# Reading a Binder Against the Trp118 Face of a Folate-Pathway Kinase

Trp118 is the broadest side chain on this patch of the target, a flat aromatic surface beside a winding, proline-rich loop. The loop runs from Arg103 through Cys105, Pro106, Gly107, Ala108, Gly109, Met110, Val111 and Leu112 to Pro113. Close by lie Ala65, Glu119, Thr139 and Leu146.

The target is 2-amino-4-hydroxy-6-hydroxymethyldihydropteridine pyrophosphokinase from Candidatus Hydrogenedentes, an enzyme of folate biosynthesis. Every structure and every outcome described here is computed; nothing has been measured.

Target sequence: MERCLVGVGSNIDPEENIAEGLLLLGRRVRIVAVSPFYVTAPIGRPEQPDYLNGVVVVEHGDGPAALRDEILRPVEAARGRERTADAYAARTLDLDVLLYGDRACPGAGMVLPDPHLWERPFLAAAALELDPDLAVPGTGRLLRGLADPDAVAACRRADAFSERIREMVER

The binder is a 75-residue helical miniprotein.

Starting design: MSLKEYIKENAEIFATMWAYDQREGGEEAKEKARRYLAVFGMSEEEFEAFYKVFAKYKDDPEFQRIMEEYVKKNQ

The two are predicted to dock like this:
Amino acid sequence: MERCLVGVGSNIDPEENIAEGLLLLGRRVRIVAVSPFYVTAPIGRPEQPDYLNGVVVVEHGDGPAALRDEILRPVEAARGRERTADAYAARTLDLDVLLYGDRACPGAGMVLPDPHLWERPFLAAAALELDPDLAVPGTGRLLRGLADPDAVAACRRADAFSERIREMVER
Amino acid sequence: MSLKEYIKENAEIFATMWAYDQREGGEEAKEKARRYLAVFGMSEEEFEAFYKVFAKYKDDPEFQRIMEEYVKKNQ
């Protein structure tokens, strides 16, 4: 069993879709931890609602492709995610593999560690809440040394929602 | 060292470039691969040297077979 970091996002009914998505996910894998969630603007479509974004730590053992294809994608589909050609379409639920144990190895369709972990301040902020000393596999570096500290500090937490999600997952 | 051996010895680097090329293509894929590999300690000079080989051979069937084998092994 490996510890895996999974990005979680939504901008369509995000509180409901994230909560229900994490309940479905928890039926398939053990959720070890859930981060606070952050309010972020949608990329390329300013007229769309803001996102809620966070991360979860799950246990999984069958490799990153299996986690994506056999666990995450079915949960996304269960929350009504429709895949379209529009990469900027609003999303009911996004679940992405950011880390898979200590793997530092690319695959078709995935680059692990996923660079969004340090390039998107809200993902770094969320992950650092769970582990301030999080190492980024294969780099010899810590996430806090890769992410922009000012951008991380500027992230907007959704405190009430974050507390509700933490309580739901910890039950 | 043969080209095949060179590609195999550096398969993680070439598979990274290949993954970005399959997603983005062109200059965008190159720049994303550069930024990513820089995080792993690769200098600009080292990147350009590897990328020159990648760009020359990425459509070669033997290169693609080696990349597919590497990716499958690490699924």
């Amino acid at each position: 069993m490996e510890r895996c970091l999974v990005g979680v996002g939504s901008n369509i009914d995000p509180e409901e879709n994230i909560a229900e998505g994490l309940l479905l996910l928890g039926r398939r894998v053990r959720i070890v931890a859930v981060s606070p969630f952050y309010v972020t603007a949608p990329i390329g479509r300013p007229e769309q609602p803001d996102y809620l974004n966070g991360v979860v730590v799950v246990e999984h053992g069958d490799g990153p492709a299996a986690l994506r294809d056999e666990i995450l994608r079915p949960v996304e589909a269960a929350r009504g995610r429709e895949r379209t050609a529009d990469a900027y379409a609003a999303r009911t639920l996004d679940l992405d593999v950011l880390l898979y144990g200590d793997r530092a190895c690319p695959g078709a369709g995935m680059v692990l560690p996923d660079p969004h972990l340090w390039e998107r301040p809200f993902l770094a902020a969320a992950a650092l809440e769970l582990d301030p000393d999080l190492a980024v596999p294969g780099t010899g570096r810590l996430l806090r040394g890769l992410a922009d500290p000012d951008a991380v500090a500027a992230c907007r937490r959704a405190d009430a929602f974050s507390e509700r999600i933490r309580e739901m997952v910890e039950r | 060292m043969s080209l095949k051996e060179y590609i195999k010895e550096n398969a993680e680097i070439f598979a990274t470039m290949w993954a970005y090329d399959q997603r983005e293509g062109g200059e965008e894929a190159k720049e994303k691969a550069r930024r990513y590999l820089a995080v792993f300690g690769m200098s600009e000079e080292e990147f350009e040297a590897f990328y020159k080989v990648f760009a020359k051979y990425k459509d070669d069937p033997e290169f693609q077979r080696i990349m597919e084998e590497y990716v499958k092994k690490n699924q």

In the starting model, binder residues Tyr36 and Val39 on helix 2 rest against target Trp118, and neighbouring Phe40 covers Pro113, Gly138 and Thr139. Tyr20 on helix 1 touches Val111. On helix 4, Tyr70 meets Pro106, Val71 meets Gly107, and Asn74 lies by Arg103 and Cys105.

## The end of helix 4 and the Gly107 loop

The first variant changes the binder's Val71 to Glu, on helix 4. It is expected to be a much stronger binder than the starting design, so Glu71 is carried forward. Val71 only rested against target Gly107. Glu71 keeps that contact, and its side chain also hydrogen-bonds to the backbone of Ala108 and Gly109. A likely reason is that a polar, charged side chain can satisfy exposed backbone groups that valine cannot. The model also gains a backbone-to-backbone hydrogen bond between binder Gln75 and target Ala65.

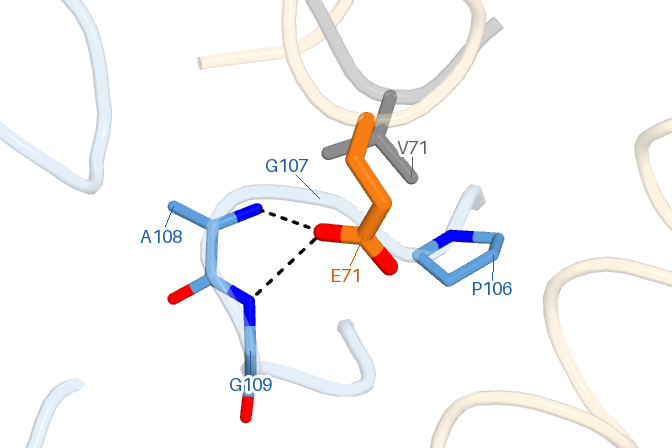
Val71 to Glu, with the old side chain in gray, the new one in orange, and target residues Pro106, Gly107, Ala108 and Gly109 in blue. Each close-up shows one of several predicted models, with close polar atoms joined by dashes; only those that persist from model to model count as bonds in the text.

Next comes Gln75 to Arg, in the tail just after helix 4. This variant is expected to bind about as well as the best design so far, and Gln75 stays. The backbone hydrogen bond to target Ala65 survives. Arg75 forms a salt bridge with the target's Asp69 but also lies close to Arg68, which carries the same charge. Attraction and repulsion may roughly cancel.

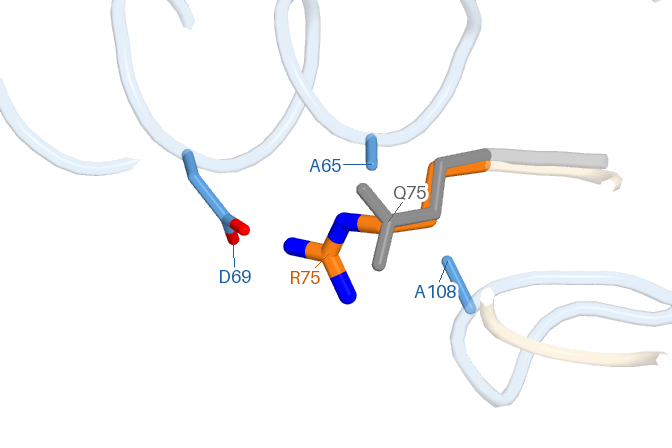
Gln75 to Arg, near target residues Ala65, Asp69 and Ala108.

## Helices 1 and 2 around Val111

Ala19 to Ile is a substitution on helix 1. The variant is expected to be a stronger binder, and Ile19 joins Glu71 in the best design so far. Alanine made only slight contact with the target's Pro106 and Val111, whereas isoleucine sits firmly against both and against Gly109. The larger greasy side chain probably buries more nonpolar surface. Two neighbours change too: binder Glu12 now touches Pro106, and the side chain of Arg23 hydrogen-bonds to the backbone of Gly109. The model does not show how much each contact contributes.

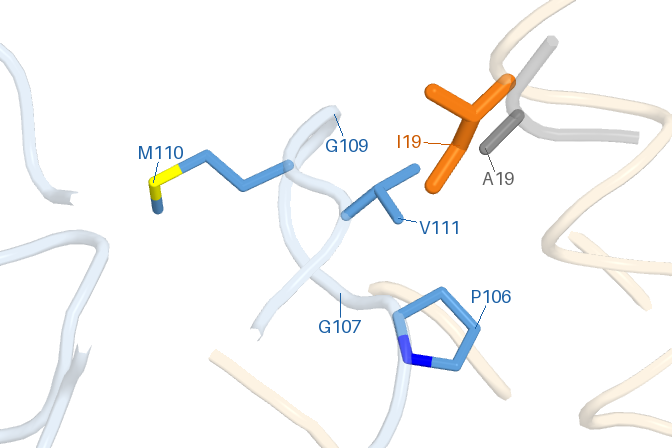
Ala19 to Ile, beside target residues Pro106, Gly107, Gly109, Met110 and Val111.

On helix 2, Tyr36 is changed to Trp. The result is expected to be a weaker binder, so Tyr36 is kept. Both aromatic rings rest against target Val111, Pro115 and Trp118. Tyrosine's side chain, however, hydrogen-bonds to the backbone of both Leu112 and Pro113, while tryptophan keeps only the bond to Pro113. That lost bond is a plausible cause. New contacts elsewhere, from binder Phe40 to Ala104 and from Tyr70 to the backbone of Pro106, evidently do not make up the difference.

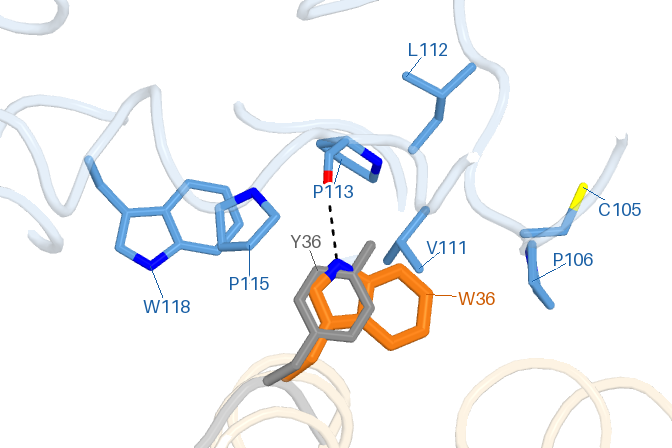
Tyr36 to Trp, among target residues Cys105, Pro106, Val111, Leu112, Pro113, Pro115 and Trp118.

Glu24 to Tyr tests the far side of helix 1. The variant is expected to match the best design so far, which remains unchanged. Glu24 has no lasting contact with the target, and Tyr24 does little more than graze His116. So slight a touch would not be expected to shift binding much in either direction.

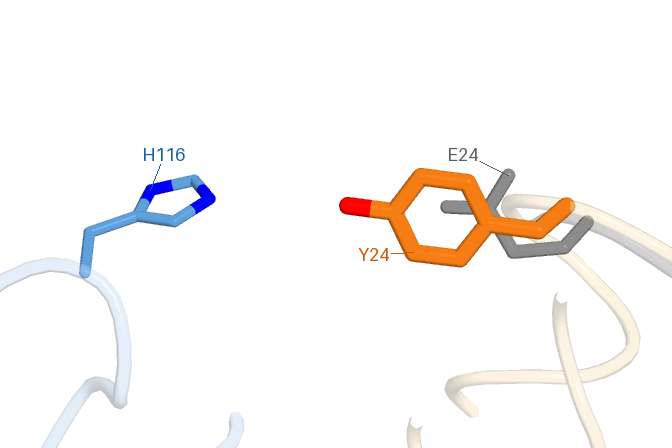
Glu24 to Tyr, with target residue His116.

## Position 71 and the tail once more

Here Glu71, one of the residues carried forward, is replaced by Tyr. This variant is expected to be a weaker binder, and Glu71 stays. Tyr71 still rests against target Gly107, but the hydrogen bonds to the backbone of Ala108 and Gly109 are gone. Since the contact with Gly107 is kept, the lost polar contacts are the likelier explanation. The starting valine lacked them as well.

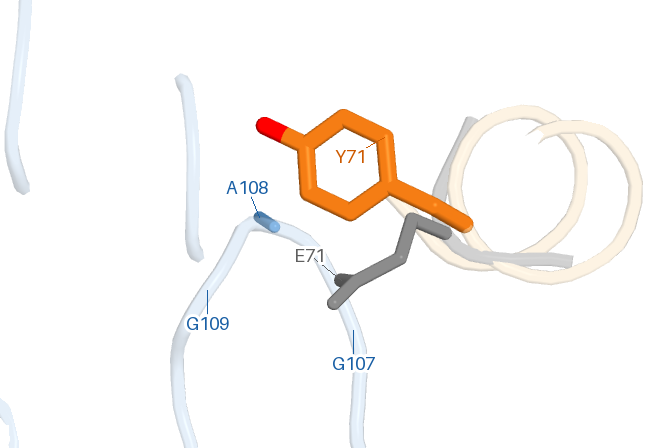
Glu71 to Tyr, facing target residues Gly107, Ala108 and Gly109.

Gln75 to Ala trims the tail side chain almost to nothing. The trimmed variant is expected to be an equal of the best design so far, and Gln75 is retained. The side chain's contacts with target Ala65 and Ala108 disappear, yet the hydrogen bond to Ala65 remains because it runs between the two backbones. Glu71 shifts slightly, gaining a backbone-to-backbone bond with Ala108 and losing its contact with Gly107. The glutamine side chain itself seems to add little.

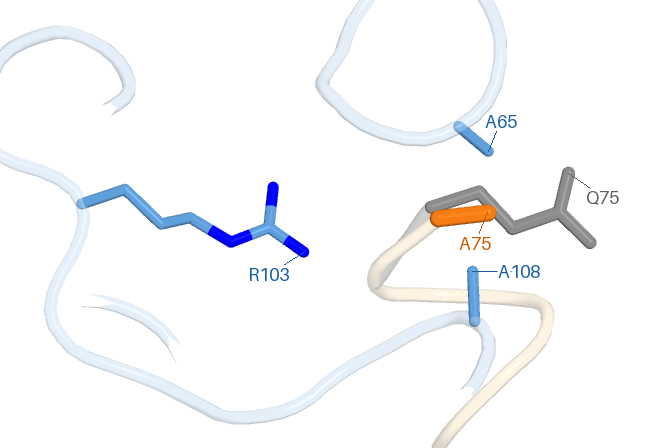
Gln75 to Ala, near target residues Ala65, Arg103 and Ala108.

## Helix 3

Lys56 to Glu reverses a charge on helix 3. The variant is expected to bind no better and no worse than the best design so far, and Lys56 stays. Neither side chain settles against the target, so the swap has no direct contact through which to act.

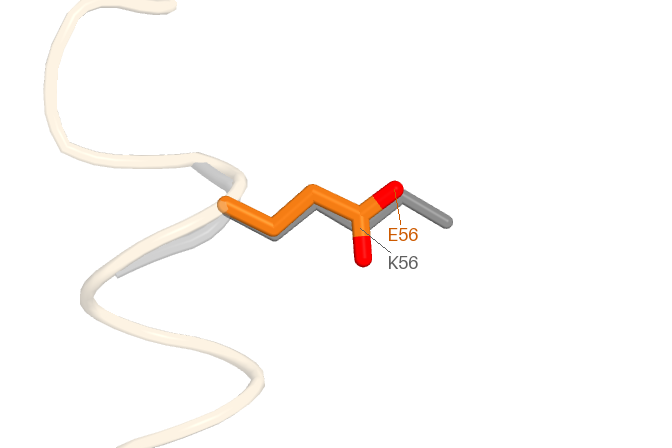
Lys56 to Glu, with no target residue close enough to be drawn.

Also on helix 3, Glu44 to Asp shortens an acidic side chain by one carbon. Predicted binding is again essentially unchanged, and Glu44 stays. The charge is the same, and neither residue has a steady contact with the target.

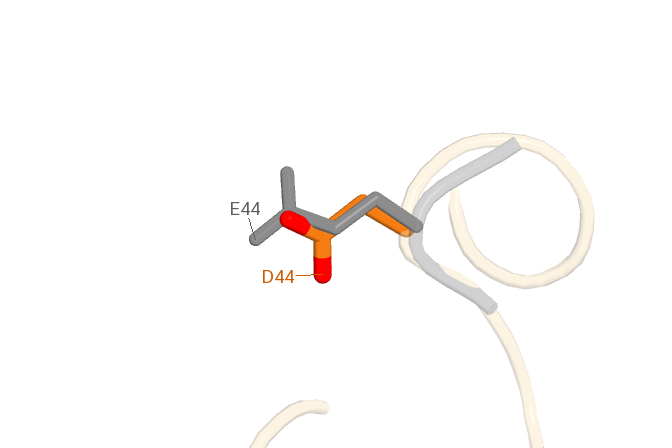
Glu44 to Asp, with no target residue close enough to be drawn.

## From Pro106 to Trp118

Tyr70 to Arg takes us back to helix 4. This variant is expected to be a weaker binder, so Tyr70 is kept. Tyrosine lays its ring against target Pro106. Arginine gives up that contact for a side-chain hydrogen bond to the same residue's backbone, while neighbouring Glu71 picks up a contact with Ala108. An aromatic ring probably suits the greasy proline better than a charged, flexible chain does.

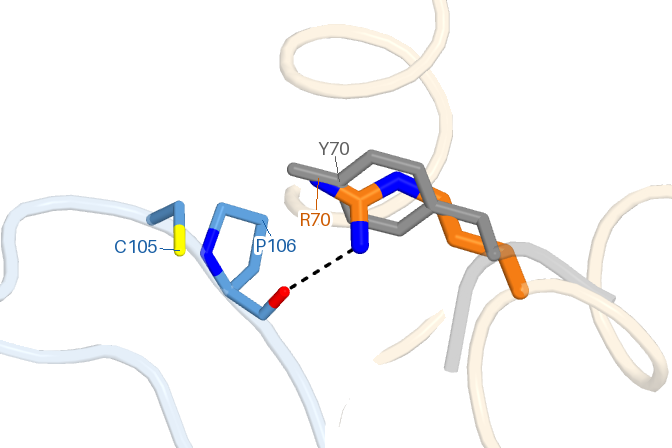
Tyr70 to Arg, beside target residues Cys105 and Pro106.

Val39 to Ala, on helix 2, is a cut in size. The smaller side chain is expected to make a weaker binder, and Val39 stays in the best design so far. Valine touches target Trp118, Thr139 and Leu146; alanine reaches only Trp118. The likely cost is lost nonpolar contact.

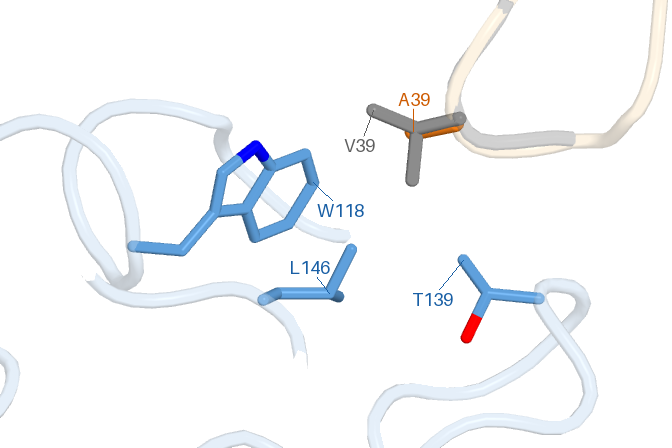
Val39 to Ala, with target residues Trp118, Thr139 and Leu146.

## The charged edge at Glu119

Arg35 to Lys keeps the positive charge on helix 2. The variant is expected to bind about as well as the best design so far, and Arg35 remains. Either residue forms a salt bridge with the target's Glu119, which fits the lack of change.

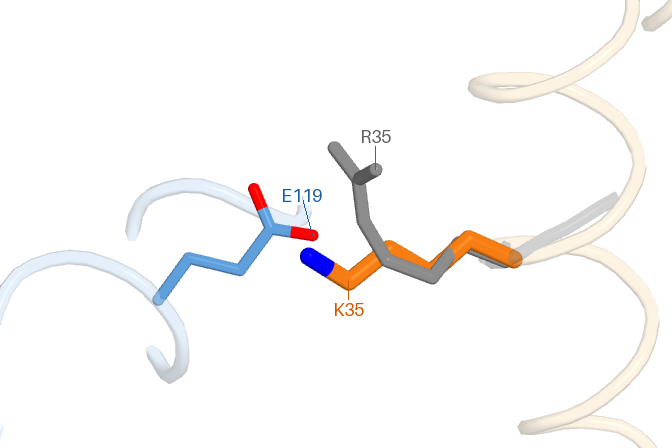
Arg35 to Lys, opposite target residue Glu119.

Arg35 to Tyr removes the charge altogether. Even so, predicted binding holds level, and Arg35 is kept. Tyr35 has no steady contact with the target, so the salt bridge to Glu119 is lost. Meanwhile the side chain of binder Tyr70 gains a hydrogen bond to the backbone of Pro106. Either the salt bridge matters little or the new bond offsets its loss; the model cannot separate the two.

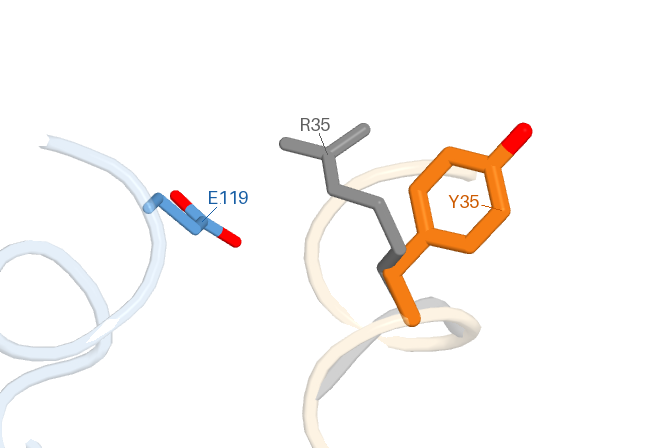
Arg35 to Tyr, opposite target residue Glu119.

## Around the loop again

Gln75 to Asn is a milder change in the tail, swapping one amide side chain for a shorter one. It is expected to leave binding about where it was, and Gln75 stays. Asn75 loses the side-chain contacts with target Ala65 and Ala108 but keeps the backbone bond to Ala65, the one feature shared by every residue tried here.

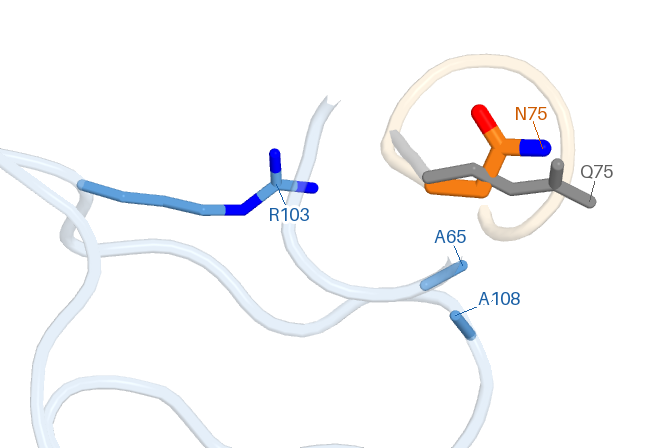
Gln75 to Asn, near target residues Ala65, Arg103 and Ala108.

On helix 1, Tyr20 to Trp enlarges an aromatic ring. The variant is expected to perform on a par with the best design so far, which keeps Tyr20. Tryptophan maintains the contact with target Val111 and adds one with Pro115, but the extra contact brings no predicted gain. The contacts alone do not say why.

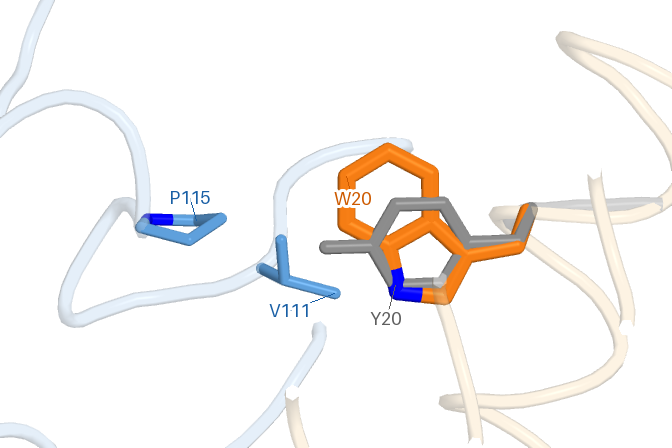
Tyr20 to Trp, with target residues Val111 and Pro115.

Ile19 to Val trims the other residue carried forward. Little change in binding is expected, and Ile19 is retained. Val19 still rests against target Gly109 and Val111, though its contact with Pro106 is lost, as is that of binder Glu12. Valine may fill enough of the space to hold the nonpolar contact that matters.

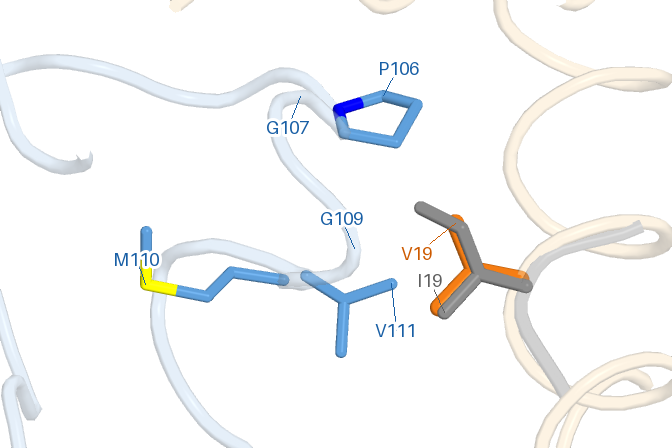
Ile19 to Val, beside target residues Pro106, Gly107, Gly109, Met110 and Val111.

## Asn74 beside Arg103

Asn74 to His alters a polar residue near the end of helix 4. This variant is expected to be neither stronger nor weaker to any meaningful degree, and Asn74 stays. The residue's own backbone makes the hydrogen bond to target Arg103, and it does so with either side chain. Tyr70 also gains a side-chain bond to the backbone of Pro106, without a clear predicted benefit.

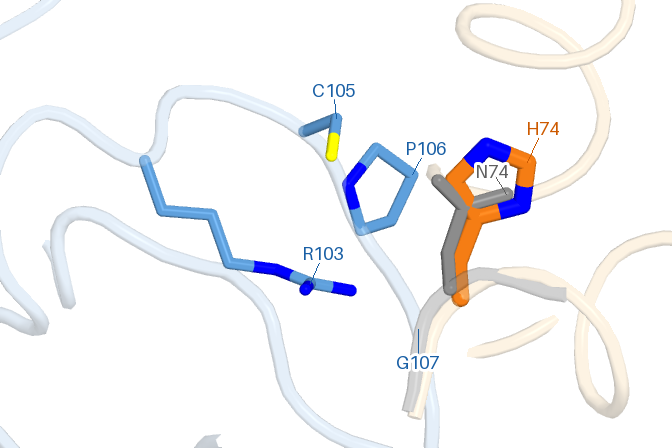
Asn74 to His, near target residues Arg103, Cys105, Pro106 and Gly107.

Asn74 to Leu puts a greasy side chain at the same place. It is expected to be a weaker binder, and Asn74 is kept. The backbone bond to target Arg103 is lost, leaving only faint contact with Arg103, Cys105 and Pro106. The backbone bond between binder Gln75 and Ala65 goes as well. Losing both bonds probably explains the drop, though why leucine disturbs them is not clear from the contacts.

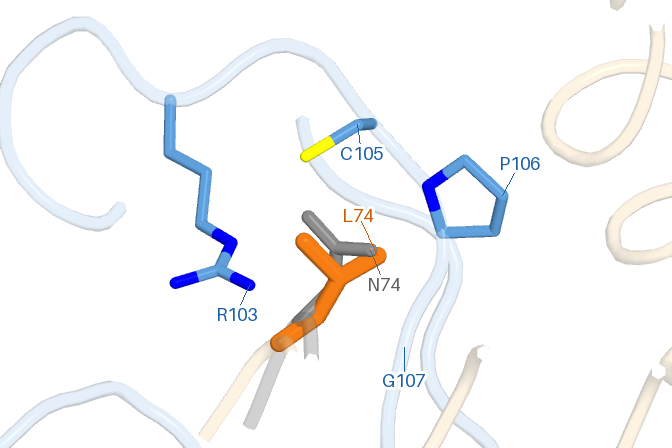
Asn74 to Leu, near target residues Arg103, Cys105, Pro106 and Gly107.

## The best design overall

The best design differs from the starting one by two substitutions, Val71 to Glu and Ala19 to Ile. It is expected to be a much stronger binder than the start, and its modelled interface is a confident one.

Final design: MSLKEYIKENAEIFATMWIYDQREGGEEAKEKARRYLAVFGMSEEEFEAFYKVFAKYKDDPEFQRIMEEYEKKNQ

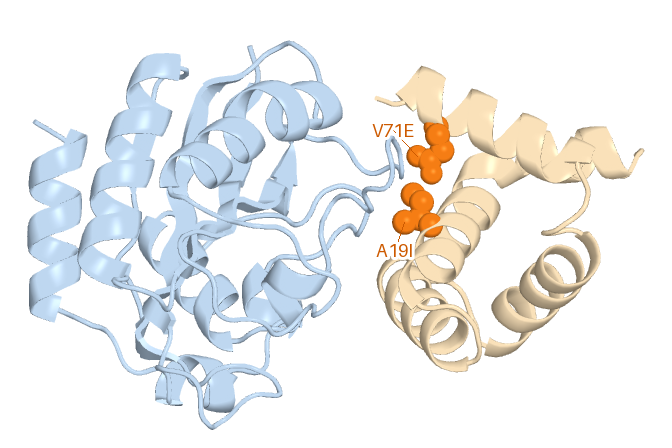
The whole final complex, with the target in pale blue, the binder in pale orange, and the side chains that differ from the start as orange spheres.

## What this target wants from a binder

The predictions favor a binder that meets the loop's backbone with polar groups and its prolines and Val111 with nonpolar or aromatic ones. Position 71 shows the first need most clearly: glutamate, which bonds to the backbone of Ala108 and Gly109, is favored over both valine and tyrosine. At position 36, tyrosine is favored over tryptophan, probably because it combines an aromatic surface with bonds to Leu112 and Pro113.

For the nonpolar contacts, position 19 favors a branched side chain, with isoleucine and valine about equal and isoleucine ahead of alanine. Position 39 favors valine over alanine beside Trp118, Thr139 and Leu146. Position 70 favors tyrosine over arginine against Pro106.

At the end of helix 4, the predictions favor preserving the backbone bonds to Arg103 and Ala65. Asparagine and histidine are both tolerated at position 74, but leucine is best avoided. Position 75 accepts glutamine, arginine, alanine or asparagine, all of which keep the bond to Ala65.

Other places look more forgiving. Position 20 takes tyrosine or tryptophan, and position 35 takes arginine, lysine or tyrosine, so the salt bridge to Glu119 does not appear essential. The changes tried at positions 24, 44 and 56, which have little or no contact with the target, make no clear difference. Predicted gains are more likely to come from the loop between Pro106 and Pro113 than from these outlying positions.